# Antibody Fv design against an HMA domain-containing protein

The starting design is an antibody Fv of 239 residues, modelled against an HMA domain-containing protein. Every structure and binding outcome here comes from computation, and none has been measured. Numbering runs sequentially along each chain rather than following an antibody scheme.

Target: MNVALKIEGLSCGHCVKAVENILGDLEGVKQYTVNLPDKATVEFDENTINIEQIKQSINDSEIYKAL

Starting design: VH: QVQLVQSGAEVKKPGSSVKVSCKASGGTFDVFQFGWVRQAPGQGLEWVGSVIPIHDKANYARKFQGRVTITADKSSNIAYMELTSLRFEDTAVYYCARGMEIEEGGERFPLLGAFDVWGQGTTVTVSS VL: QSALTQPPSASGSPGQSVTISCTGTYNNPRALRHVSWYQQHAGKVPKLMIFEVNKRPSGVPDRFSGSKSGNTASLTVSGLQAEDEADYYCSSFTYSKMYLVFGGGTKLTVL

The Fv lies along the target helix that carries H14, K17, A18, N21, I22, G24 and D25. At one end, heavy-chain V31, F109 and P110 surround target H14, and heavy-chain E104 forms a salt bridge with target K17. Light-chain H34 and Y95 cover the middle, while light-chain P29, R30 and R33 meet the far end and the loop after it. CDR-H2 and light-chain residues 96 to 98 reach a second target patch, from S57 to Y64. Each candidate is built on, and compared with, the baseline: the best design so far.

Candidate 1. Light-chain Y95P scores far below the baseline. The CDR-L3 tyrosine lies against target A18, N21 and I22 and hydrogen-bonds to N21. Proline has neither its reach nor its hydroxyl, and may also distort the loop. The model can no longer place the Fv reliably.

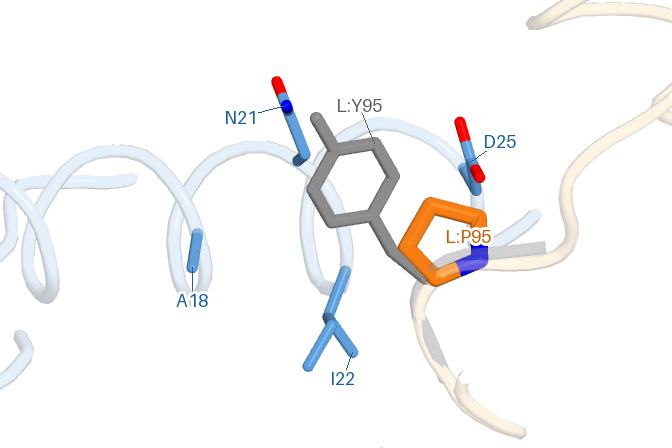
Light-chain Y95P beside target A18, N21, I22 and D25, with the old side chain gray, the new one orange and target residues blue. Throughout, dashed lines are the polar contacts of just the one model drawn; a bond that most other predictions lack is treated as absent in the text.

Candidate 2. With heavy-chain I52E+H55F+E104Y, the modelled interface deteriorates sharply. In CDR-H2, H55 rests against target I63 and I52 grazes it, so the new glutamate puts a charge near a nonpolar contact. In CDR-H3, tyrosine cannot reproduce the salt bridge to target K17. No dependable binding arrangement emerges, and the three effects cannot be separated.

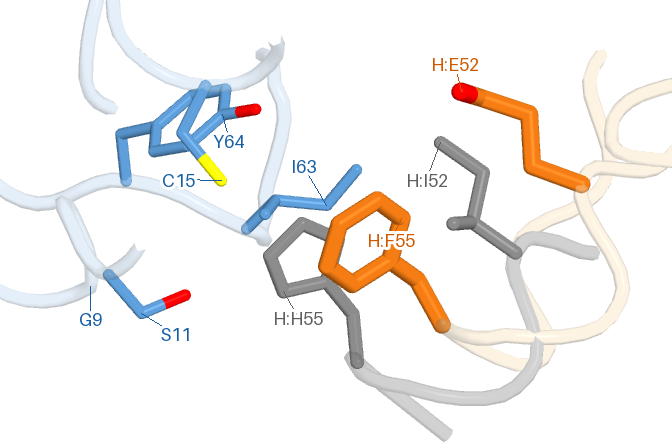
Heavy-chain H55F and I52E with target G9, S11, C15, I63 and Y64.

Candidate 3. Light-chain P29D+R30Y is computed to be unfavorable. In CDR-L1, P29 touches target E27, and R30 hydrogen-bonds to the backbone of target G24, L26 and V29. Neither new residue keeps a steady contact, and light-chain R33 loses its hold on target G24 and D25. Plausibly, the pair brings negative charge to an acidic region while removing the donor that grips its backbone.

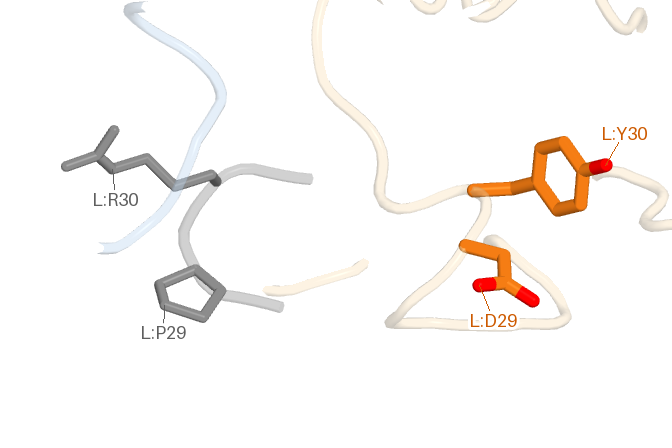
Light-chain R30Y and P29D, with the old binder laid onto the new pose and no target residue near enough to draw.

Candidate 4. Predicted affinity rises with light-chain P29K. The proline's contact with target E27 disappears and lysine makes no lasting one, so direct contacts do not explain the gain. Longer-range attraction to target D25 and E27 is one possibility, and altered loop flexibility is another. P29K enters the baseline.

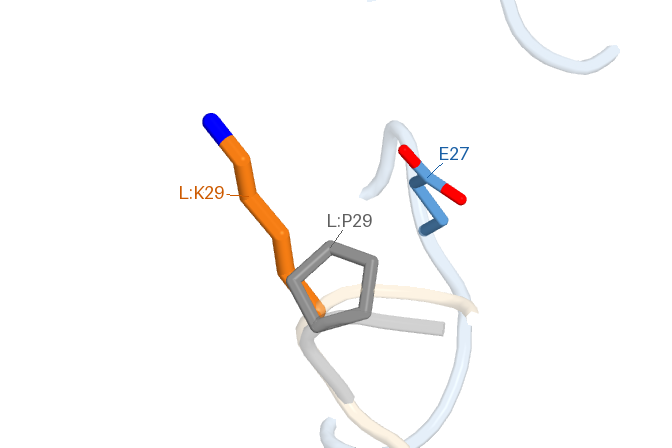
Light-chain P29K near target E27.

Candidate 5. Light-chain R33Q+S96L is expected to be a much weaker binder. Glutamine still touches target D25 and bonds to its backbone, but cannot form the arginine's salt bridge. In CDR-L3, S96 sits against target S57 and shares a backbone hydrogen bond with S61, whereas leucine meets D25 and L26 instead. Light-chain R30 also loses two backbone bonds, suggesting that the light chain shifts.

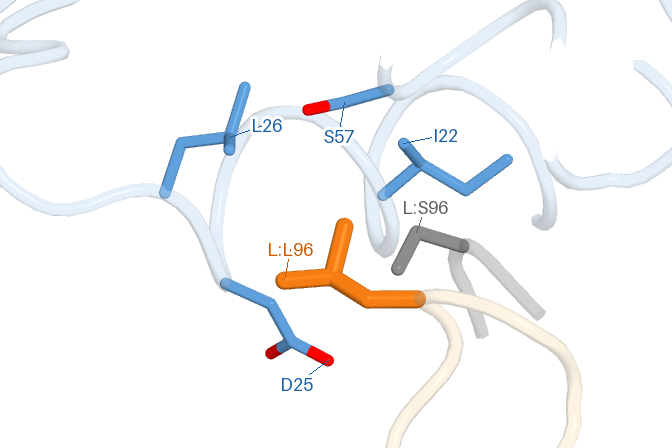
Light-chain S96L with target I22, D25, L26 and S57.

Candidate 6. Heavy-chain V31F+light-chain N28F scores below the baseline. The phenylalanine in CDR-H1 keeps the valine's contact with target H14 and adds C12. The one in CDR-L1 loses the asparagine's marginal touch on target E27, and light-chain R30 comes away from target L26 and E27. The CDR-L1 losses may outweigh the added contact, though neither replacement is tested alone.

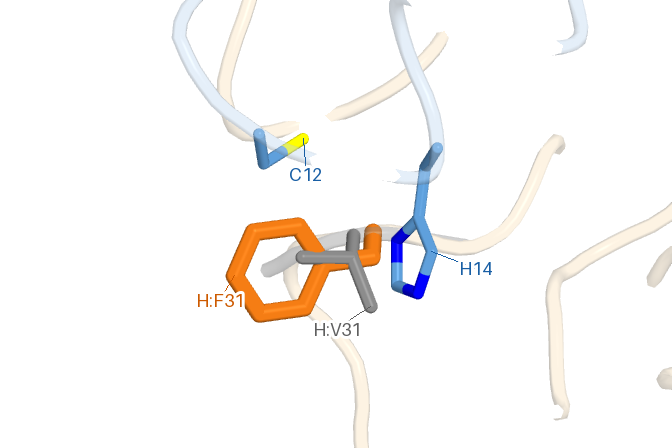
Heavy-chain V31F with target C12 and H14.

Candidate 7. For light-chain N28D+S96R, predicted affinity falls steeply. Arginine preserves the serine's contacts with target S57 and S61, while aspartate makes no steady contact and may be repelled by target E27. Light-chain R30, R33 and H34 lose contacts with target V29, G24 and N21, respectively. The visible damage is therefore mostly in CDR-L1, although either replacement could cause it.

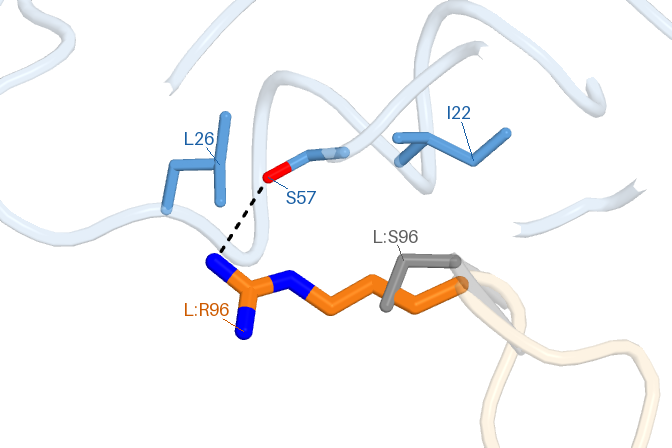
Light-chain S96R with target I22, L26 and S57.

Candidate 8. The modelled interface deteriorates with light-chain R33K+Y95F. Phenylalanine still covers target A18, N21 and I22 but lacks the hydroxyl that bonds to N21. Lysine touches target D25 without the arginine's salt bridge or its bond to the G24 backbone. Light-chain R30 loses contacts too, and a new bond from heavy-chain N59 to target S61 does not compensate. Even conservative changes appear to disturb this polar network.

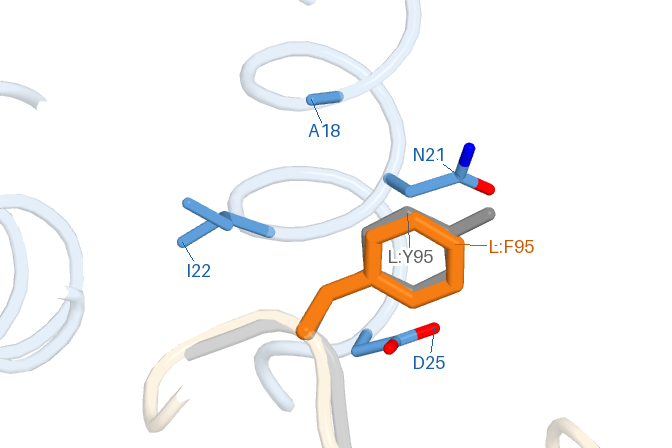
Light-chain Y95F with target A18, N21, I22 and D25.

Candidate 9. Light-chain Y95S is computed to be strongly unfavorable. Serine touches target N21 and I22, but no longer reaches A18 and hydrogen-bonds to D25 instead of N21. Heavy-chain F109 also leaves target H14. A hydroxyl on a short side chain seems a poor substitute for one carried on a ring that covers the helix.

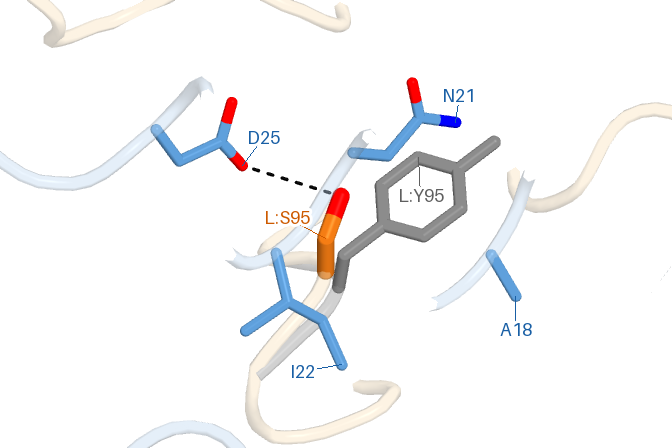
Light-chain Y95S with target A18, N21, I22 and D25.

Candidate 10. Light-chain R33Q+Y95W lands far below the baseline in the prediction. Tryptophan covers the same three target residues as tyrosine without bonding to N21, and glutamine only brushes D25. Light-chain H34 slips off target N21, while heavy-chain H55 gains a bond to target Y64. As in candidate 8, the N21 bond and D25 salt bridge vanish together, so their separate importance is unresolved.

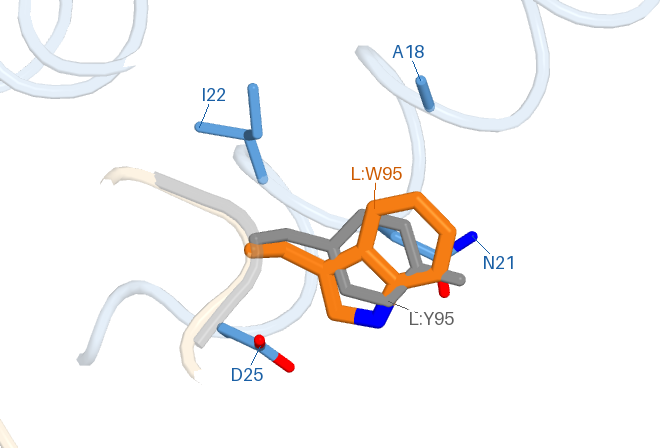
Light-chain Y95W with target A18, N21, I22 and D25.

Candidate 11. Light-chain R30T gives a weaker predicted binder. Threonine touches target D25 and L26, but a bond to the D25 backbone replaces the arginine's bonds to G24, L26 and V29. Backbone carbonyls exposed at the end of a helix often attract a positive group, and threonine probably lacks the length and charge to serve them.

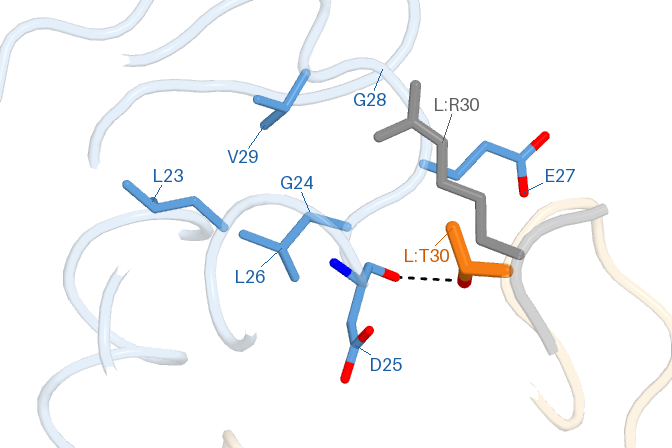
Light-chain R30T with target residues L23 to V29.

Candidate 12. Heavy-chain P110A leaves predicted affinity essentially unchanged. This CDR-H3 position exchanges the proline's contact with target H14 for a backbone hydrogen bond to it, and heavy-chain F109 loses its own H14 contact. The gain and losses may cancel. The baseline keeps proline.

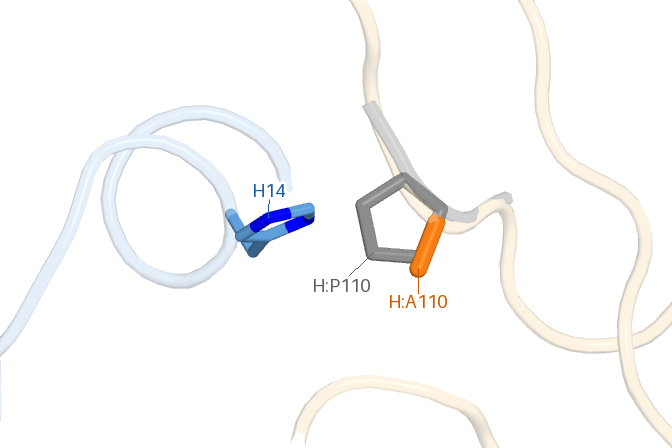
Heavy-chain P110A beside target H14.

Candidate 13. With heavy-chain D30N+E104I+L112P, predicted affinity drops sharply. In the baseline, D30 has no steady target contact and L112 only skims target A18. Isoleucine cannot pair with target K17 as E104 does, and proline may reshape CDR-H3. The placement of the Fv becomes uncertain, as in candidate 2, which also removes E104, but both candidates carry other changes.

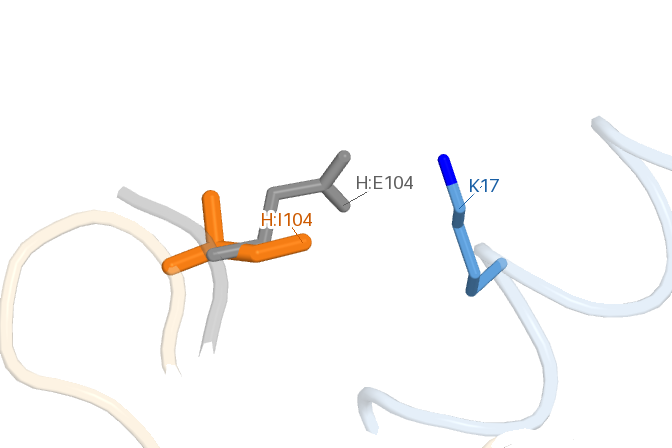
Heavy-chain E104I beside target K17.

Candidate 14. The modelled interface improves with heavy-chain F109L+light-chain R30K+S96P. Leucine touches target G13 where phenylalanine touched H14. Lysine stays against target D25, L26 and E27 and keeps the backbone bond to L26, retaining the length and charge that threonine lacks. Proline gives up the serine's backbone bond but nestles among target I22, S57, D60 and S61, perhaps also stiffening CDR-L3. Heavy-chain H55 gains a bond to target H14, and heavy-chain E104 fits more closely against target K17, though near the like-charged E20. No replacement can take the credit alone, and all three join the baseline.

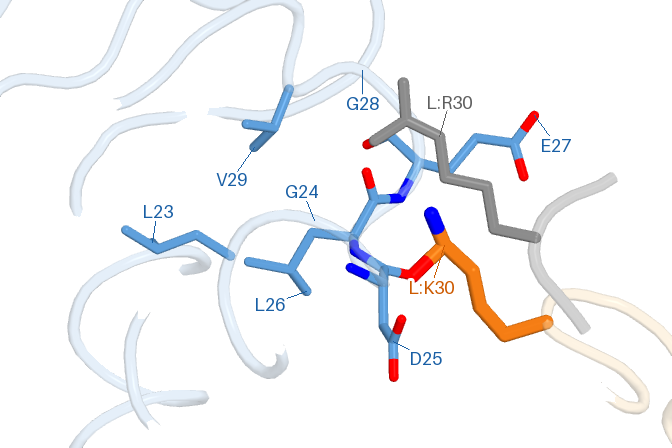
Light-chain R30K with target residues L23 to V29.

Candidate 15. Heavy-chain M100I+light-chain Y99T scores above the baseline. Neither position holds a steady target contact before or after. Elsewhere, heavy-chain L109 and L111 now lie against target K17, and light-chain K30 gains a bond to the target V29 backbone. The effect is presumably indirect, through the seating of CDR-H3 and CDR-L3. Both replacements are carried forward.

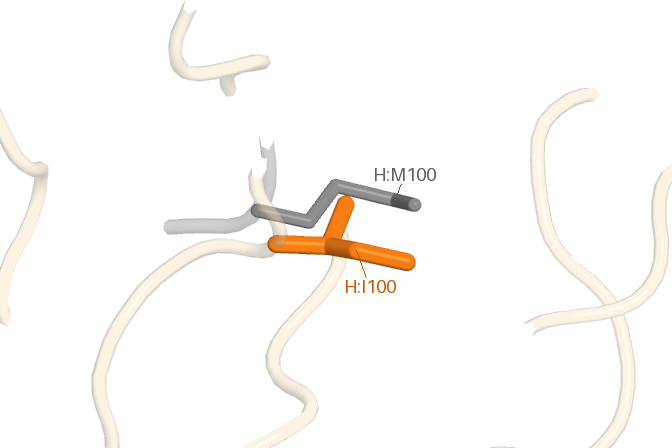
Heavy-chain M100I, with no target residue near enough to draw.

Candidate 16. Heavy-chain V31F+light-chain H34M+Y95E is computed to be highly unfavorable. V31 touches target H14, H34 touches target N21 and hydrogen-bonds to D25, and Y95 covers the helix. Methionine cannot donate that bond, and glutamate substitutes a negative charge for the ring near D25. These are plausible causes, but the complex is too uncertain to assign new contacts.

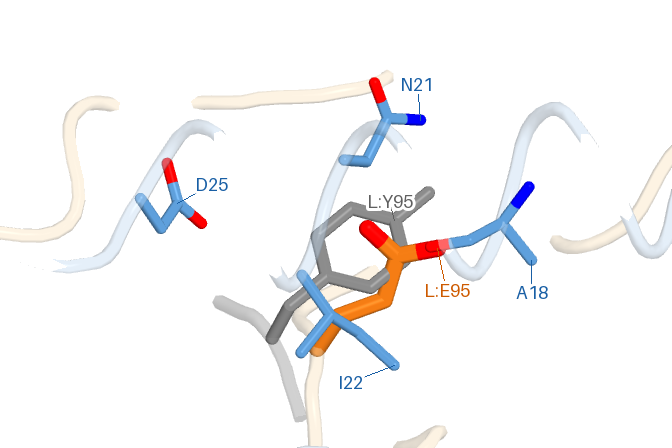
Light-chain Y95E with target A18, N21, I22 and D25.

The best design is candidate 15, which carries heavy-chain M100I+F109L and light-chain P29K+R30K+S96P+Y99T. It scores far above the start, with a confidently predicted interface in which light-chain K30 bonds to the backbone of target G24, L26 and V29.

Final design: VH: QVQLVQSGAEVKKPGSSVKVSCKASGGTFDVFQFGWVRQAPGQGLEWVGSVIPIHDKANYARKFQGRVTITADKSSNIAYMELTSLRFEDTAVYYCARGIEIEEGGERLPLLGAFDVWGQGTTVTVSS VL: QSALTQPPSASGSPGQSVTISCTGTYNNKKALRHVSWYQQHAGKVPKLMIFEVNKRPSGVPDRFSGSKSGNTASLTVSGLQAEDEADYYCSSFTYPKMTLVFGGGTKLTVL

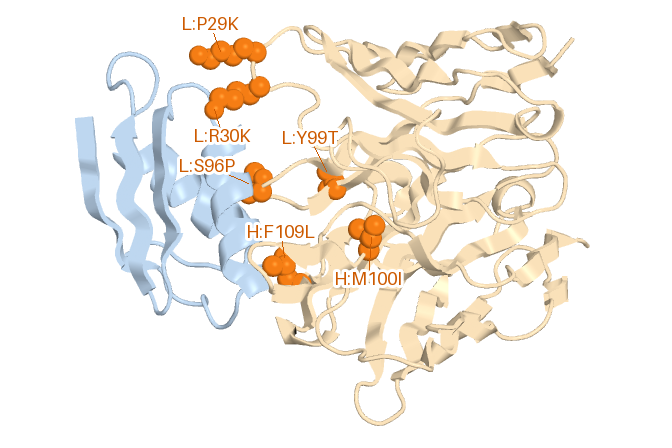
The final complex, with the target pale blue, the binder pale orange and side chains that differ from the start as orange spheres.

For this target, the predictions favor tyrosine at light-chain 95, covering target A18, N21 and I22 and bonding to N21. At the acidic end of that helix they favor a long, positive side chain at light-chain 30, lysine at 29, and R33 and H34 paired with target D25. The best design meets target K17 with heavy-chain E104 and two leucines, H14 with heavy-chain V31, L109 and P110, and the second patch with light-chain P96 and M98 and heavy-chain H55 and K57, the last paired with target E62. Alanine is tolerated at heavy-chain 110, and positions outside the contact surface can also help.

The clearest changes to avoid are proline or serine at light-chain 95 and threonine at light-chain 30. On evidence from combined replacements only, the predictions also disfavor removing heavy-chain E104 or light-chain R33, adding acidic residues at light-chain 28 or 29, and placing leucine or arginine at light-chain 96.